A tryptophan set in a helical stretch rich in acidic residues marked this site on a bacterial nucleotidyltransferase domain-containing protein. The binder was a nanobody, changed one mutant at a time and compared with the best design so far, the reference. All structures and changes in binding described here were predicted by computer, and none was observed in an experiment.

The target sequence: MAKKAGQARMAGISAADRQIARELRRRLAQGVKIEDFRVFGSRVRGEATPESDLDVYLVVTELTPALRRWIDEVAWEVGFDGDLVISTLVTTRRGLEKGPFGAQPVVQTIEREGIPL

The starting nanobody: QVQLVESGGGLVQAGGSLRLSCAASGRTSSLFVMGWFRQAPGKEREIVGAIMWISGRTYYADSVRGRVTISRDYAQNTVYLQMNSLKPEDTAVYYCAAVDRERYTASGSRRSFDYWGQGTQVTVSS

Co-folded model of the target and the binder:
């Protein structure tokens, strides 16, 4: 039987990883308006090693090439301070609704398994 | 491939100043963080500081805080390390290093810099 189907997204992240992810969200909120912020990937699935990335899904209201680079710099800073690599998958509401981004299987997986923070 | 070349090292008296340069060449379009490290004889390599390209935020190690400034020239893909009030303990080989955005975002580079220069010697005499 599926023994945590409704809770799989919440069971896979350590308190330390959650704290790092919340710090990232806090810093990013200073420069972009965040519409959805989730952790996903191997750390959520229970497949991670200590060296695995912390995978973050981010939907923002507005995204330019300069903002995309700034997001990467903030993620690098937070990851450097937290002794891990943070990888970001970033889009807008429009990108989800109109472009090929929203059709990707990884987005469906994130919506099912990602841990909102 | 990216190459980093340091220059500006040399012999300087204690209390003096020195400016190091690091020029990046090759496939530089994905570089987004550059940093300076140093290694004294018999010691572990240590960070001196780093600069984030877009935000402009700098980080400095406590041992050099207040005595160094990192700056950049976007047009020439060059980072500088201005060092003032130099002390004999600043004697080391100084290395430029860079983080590649594509390696960082694509494969999960760990907590390391992707490219390194060959180093330039700084010697501070008493």
């Amino acid at each position: 039987m599926a023994k945590k189907a409704g809770q799989a997204r919440m069971a896979g992240i350590s308190a330390a990883d959650r704290q790092i992810a919340r710090e990232l969200r806090r810093r990013l909120a200073q420069g972009v308006k965040i519409e959805d912020f989730r952790v996903f990937g191997s750390r959520v699935r229970g497949e991670a090693t200590p060296e695995s990335d912390l995978d973050v899904y981010l939907v923002v209201t507005e995204l330019t090439p300069a903002l995309r680079r700034w997001i990467d710099e903030v993620a690098w800073e937070v990851g450097f301070d937290g002794d891990l690599v943070i990888s970001t998958l970033v889009t807008t509401r429009r990108g989800l609704e109109k472009g090929p981004f929203g059709a990707q299987p990884v987005v469906q997986t994130i919506e099912r398994e990602g841990i909102p923070l | 491939q990216v190459q980093l070349v340091e220059s500006g090292g040399g012999l300087v008296q204690a209390g003096g100043s020195l400016r190091l340069s690091c020029a990046a060449s090759g496939r530089t379009s994905s570089l987004f963080v550059m940093g300076w490290f140093r290694q004294a004889p018999g010691k572990e390599r240590e960070i001196v500081g780093a600069i984030m390209w877009i935000s402009g935020r700098t980080y400095y190690a406590d041992s050099v805080r207040g005595r160094v400034t990192i700056s950049r020239d976007y047009a020439q893909n060059t980072v500088y390390l201005q060092m003032n009030s130099l002390k004999p303990e600043d004697t080391a080989v100084y290395y430029c290093a860079a983080v590649d955005r594509e390696r960082y975002t694509a494969s999960g580079s760990r907590r390391s810099f992707d490219y390194w220069g060959q180093g330039t010697q700084v010697t501070v005499s008493s």

Numbering is sequential along each chain, with no antibody scheme. The tryptophan, target W76, began surrounded by binder F32 and V33 from CDR1, M52 from CDR2, and Y104 and F113 from CDR3. Binder R57, R101 and R111 formed salt bridges with target E77, D72 and D83, respectively, while framework I47 rested against target F80.

The first mutant changed CDR3 with V to E at position 99, R to Y at position 101 and S to G at position 107. It was predicted to bind better and became the reference. Where V99 had only grazed target W76, E99 hydrogen-bonded to it, plausibly through the indole NH. Y101 traded the salt bridge with target D72 for a hydrogen bond and packed against D72 and R69. Position 107 made no lasting contact either way, and binder L31 gained a backbone hydrogen bond to target R69. The mutations came together, so none could be credited alone.

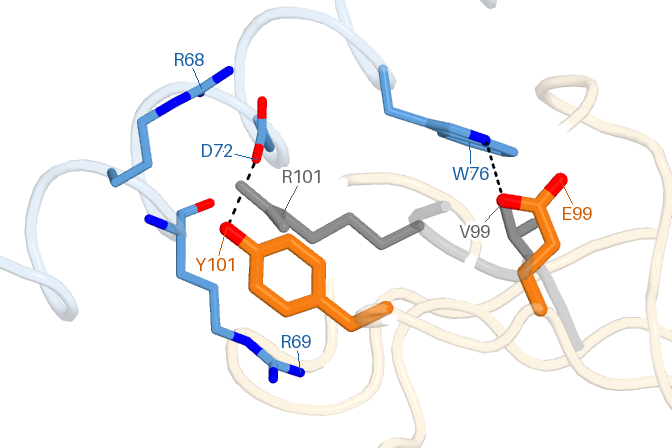
R to Y at position 101 and V to E at position 99 (old side chains gray, new ones orange), with target R68, R69, D72 and W76 in blue. Dashes in these pictures mark polar contacts in a single prediction; a bond that most other predictions lack is treated as absent in the text.

With L to R at position 31, in CDR1, predicted affinity was far lower. Leucine had made the backbone hydrogen bond to target R69, but the mutant could not be placed reliably on the target. Repulsion between the arginines was possible, though there were no contacts to confirm it.

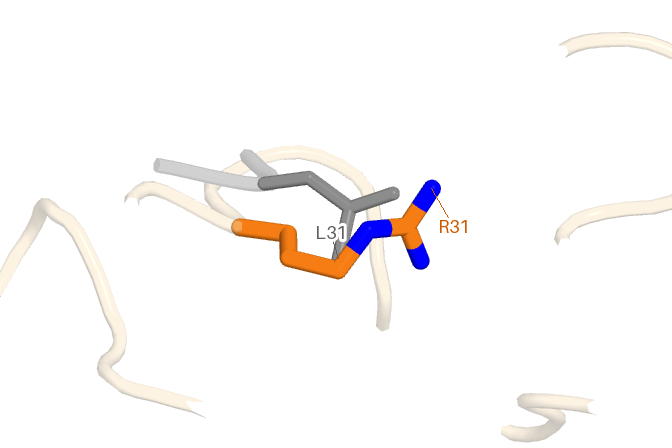
L to R at position 31, with no target residue near enough to draw.

L to P at position 31 was predicted to be harmful. The backbone hydrogen bond to target R69 survived, so the contacts did not explain the loss. Proline restricts the backbone and may have strained the loop.

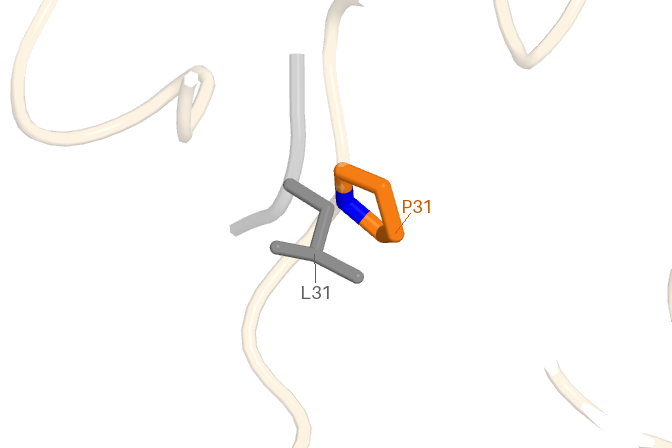
L to P at position 31, with no target residue in drawing range.

In CDR2, M to F at position 52 was predicted to stabilize the complex greatly, and the mutation was kept. Methionine had packed against target E73 and W76; phenylalanine did so too and also reached E77. Elsewhere, binder Y59 gained a hydrogen bond to target D81 and binder Y104 to the backbone of target D72, while binder R111 left target V85. The rigid ring probably filled the space beside the tryptophan better than a flexible chain.

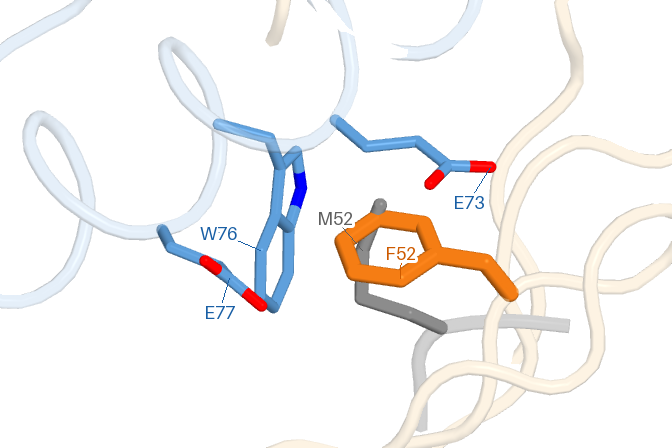
M to F at position 52, beside target E73, W76 and E77.

The mutant with R to F at position 57, also in CDR2, was predicted to bind much worse. In the reference, arginine lay against target W70 and formed salt bridges with E73 and E77. Phenylalanine merely brushed W70 and E73, and binder A50 lost its packing on target W76. This acidic patch apparently called for a charge that the ring could not supply.

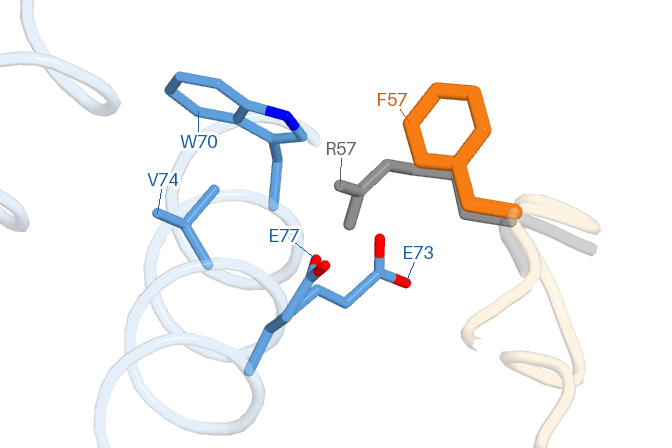
R to F at position 57, with target W70, E73, V74 and E77.

Next came F to L at position 52, combined with R to N at position 110 and F to W at position 113 in CDR3. Together they were predicted to destabilize the complex severely. L52 kept target E73 and W76 but lost E77. N110 packed on target W76 and V85, where arginine had only skimmed V85, and W113 stayed on W76.

Binder I54 and S55 gained backbone hydrogen bonds to target E73, but binder R57 lost its salt bridge there and sat near the like charge of target R27. Binder Y59 also let go of target W76 and D81. Disruption around CDR2 may have outweighed the gains, though no single mutation could be blamed.

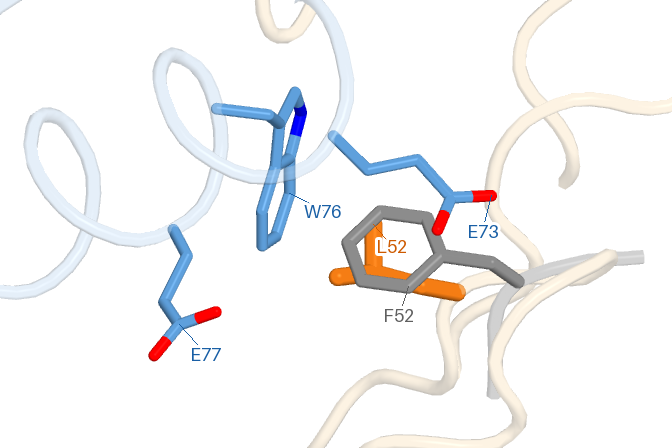
F to L at position 52, with target E73, W76 and E77.

L to A at position 31 was predicted to be harmless but offered no gain, so leucine stayed. The backbone hydrogen bond to target R69 faded to a glancing contact. Neither that bond nor leucine's bulk seemed essential, suggesting that arginine and proline had introduced problems of their own.

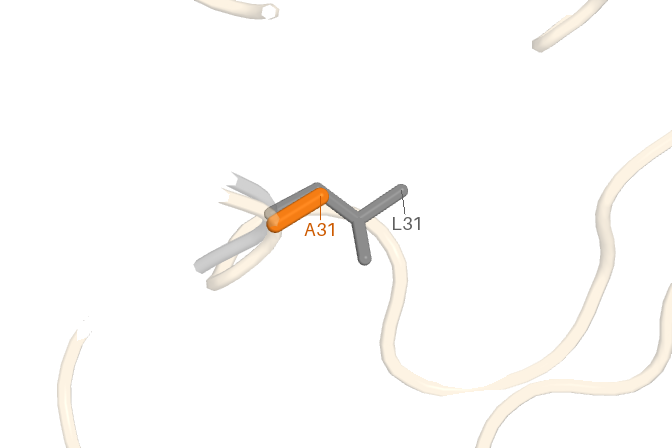
L to A at position 31, with no target residue close enough to show.

Predicted affinity was lower after R to T at position 57. The short, neutral threonine hardly reached target E73 and E77, giving up the salt bridges and the packing on W70. As with phenylalanine, the likely cost was the loss of a long, positively charged side chain.

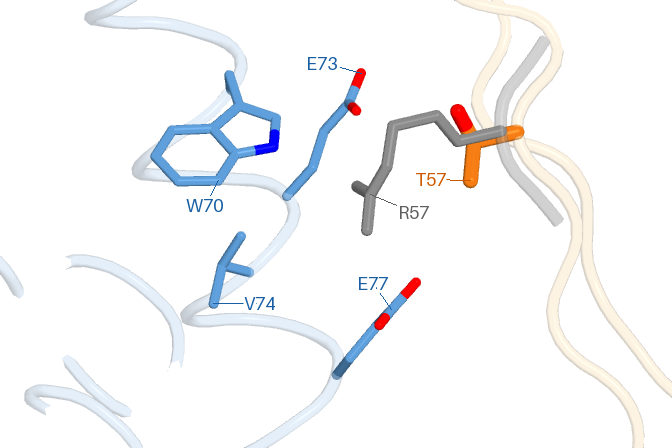
R to T at position 57, near target W70, E73, V74 and E77.

Back in CDR1, F to L at position 32 was predicted to be very harmful. Phenylalanine had lain across target D72, E73 and W76, whereas the leucine mutant yielded no trustworthy arrangement of the complex. Since leucine is hydrophobic too, the ring's size and flat shape probably mattered.

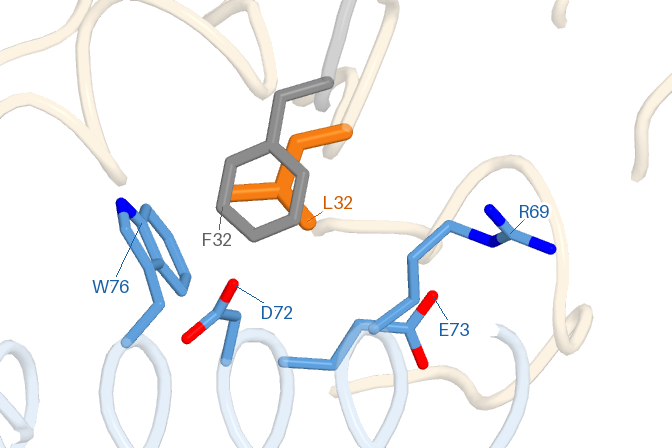
F to L at position 32, with target R69, D72, E73 and W76.

Y to F at position 104, in CDR3, left predicted affinity about the same, and the reference stood. The ring still packed against target D72 and W76. Removing the hydroxyl removed the hydrogen bond to the D72 backbone, and binder L31 lost its bond to target R69, but both appeared dispensable.

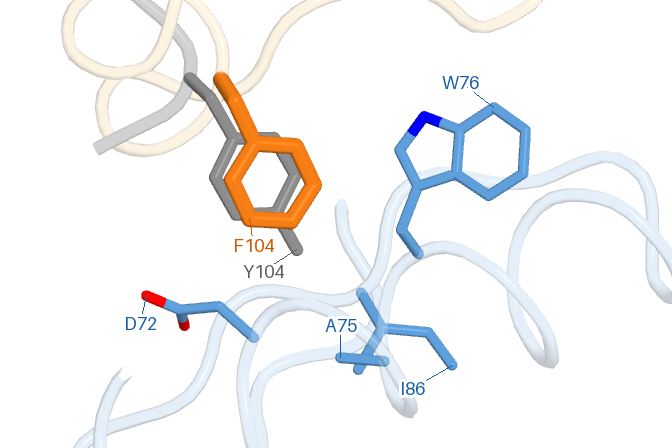
Y to F at position 104, with target D72, A75, W76 and I86.

A charge reversal, E to R at position 99, was predicted to destabilize the complex. The hydrogen bond to target W76 dwindled to a light touch, the nanobody shifted, and binder L31 lost its bond to target R69. Glutamate can accept a hydrogen bond from an indole NH, while the bulkier arginine side chain is a donor, a plausible reason for the poorer fit.

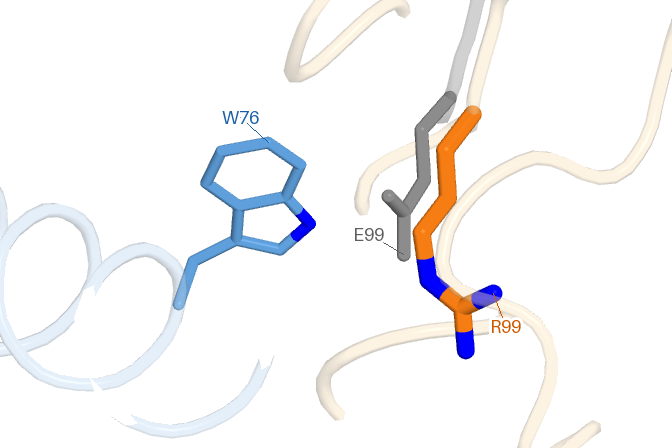
E to R at position 99, next to target W76.

Another mutant joined R to K at position 57, Y to Q at position 104 and R to H at position 111. It was predicted to bind far worse. K57 kept a salt bridge with target E77 but lost E73 and W70. Q104 had no lasting contact where tyrosine had met target D72 and W76. H111 packed on target W76 and V85, replacing arginine's packing on D83 and L84 and its hydrogen bond to the D83 backbone. The nanobody moved, its G107 gaining a backbone hydrogen bond to target R68 as its L31 lost the one to R69. Any of the mutations could have contributed.

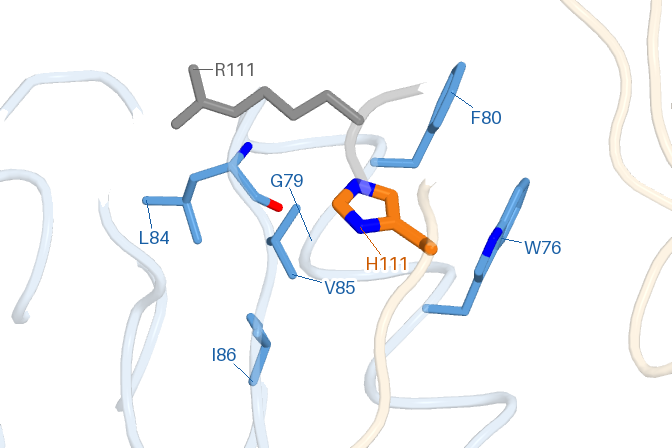
R to H at position 111, with the old binder overlaid on the new pose, beside target W76, G79, F80, L84, V85 and I86.

R to V at position 110 was predicted to be helpful and was carried forward. Arginine had only grazed target V85, and valine only grazed F80. Binder A106 gained packing on target S87, while binder Y104 lost its packing on target W76 and its bond to the D72 backbone. Valine's own contacts did not explain the gain; perhaps it let CDR3 settle differently.

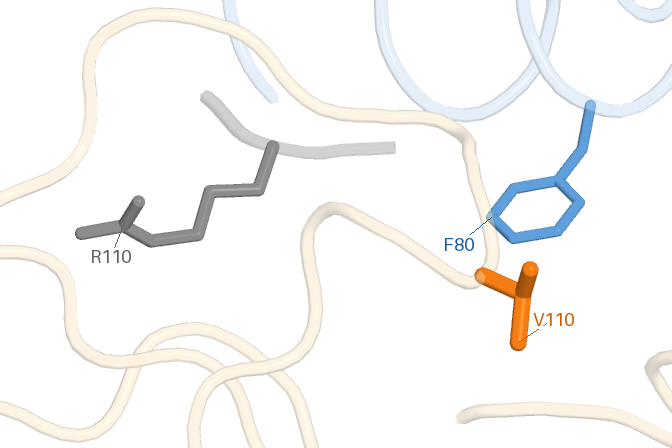
R to V at position 110, with the old binder overlaid on the new pose, near target F80.

Further along CDR3, S to T at position 112 gave lower predicted affinity. Serine's faint contact with target W76 disappeared, as did the packing of binder A106 on target S87. The added methyl group may have disturbed the loop's shape.

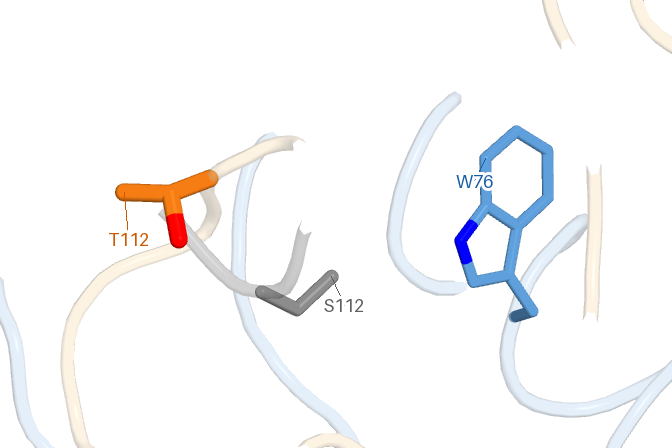
S to T at position 112, with target W76.

R to I at position 111 was predicted to destabilize the complex strongly. In this reference, arginine only brushed target E51, whereas isoleucine packed on target F80. Binder Y104 regained its bond to target D72 and its packing on W76, but binder F37, I47 and A106 lost their packing on target F80, W76 and S87, respectively. The new hydrophobic contact may have displaced more useful ones.

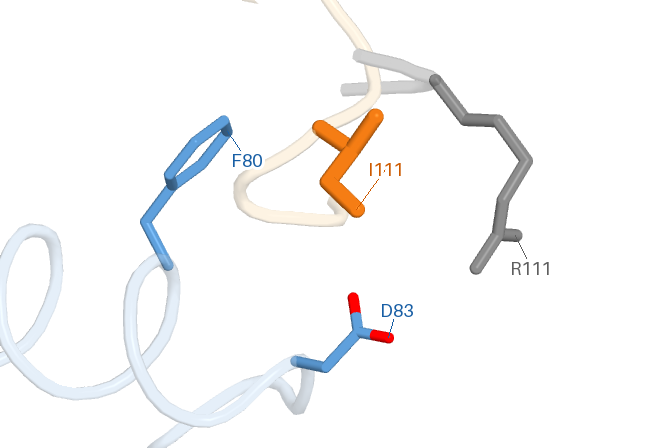
R to I at position 111, with the old binder overlaid on the new pose, alongside target F80 and D83.

The best design overall carried F52, E99, Y101, G107 and V110. It was predicted to bind far better than the starting nanobody, and its interface was modelled with confidence.

Its sequence: QVQLVESGGGLVQAGGSLRLSCAASGRTSSLFVMGWFRQAPGKEREIVGAIFWISGRTYYADSVRGRVTISRDYAQNTVYLQMNSLKPEDTAVYYCAAEDYERYTAGGSVRSFDYWGQGTQVTVSS

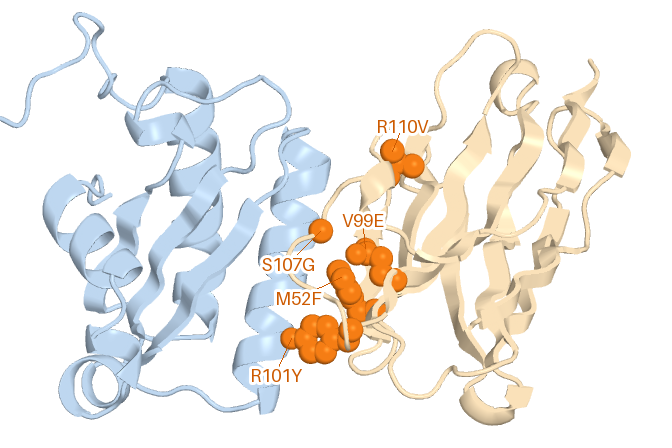
The whole final complex, with the target pale blue, the binder pale orange and side chains that differ from the start as orange spheres.

For this target, the predictions favored a largely aromatic, hydrophobic surface around its W76 and F80. Binder F32, V33, A50 and F52 met the tryptophan, F37 met the phenylalanine, and I47, Y59 and F113 met both. The clearest preferences were for phenylalanine at binder positions 32 and 52, and for arginine at 57 to bridge target E73 and E77. A hydrogen-bond acceptor at 99 appeared to suit target W76. Binder Y101 covered target R69 and D72, though its benefit was never isolated. Position 104 did not need its hydroxyl, and valine was preferred to arginine at 110.

The predictions argued against losing the binder's ring at 32 or its charge at 57, and against arginine at 99. They also disfavored arginine or proline at 31, isoleucine at 111 and threonine at 112, all positions where the existing side chain had little direct contact with the target and yet could not be changed freely.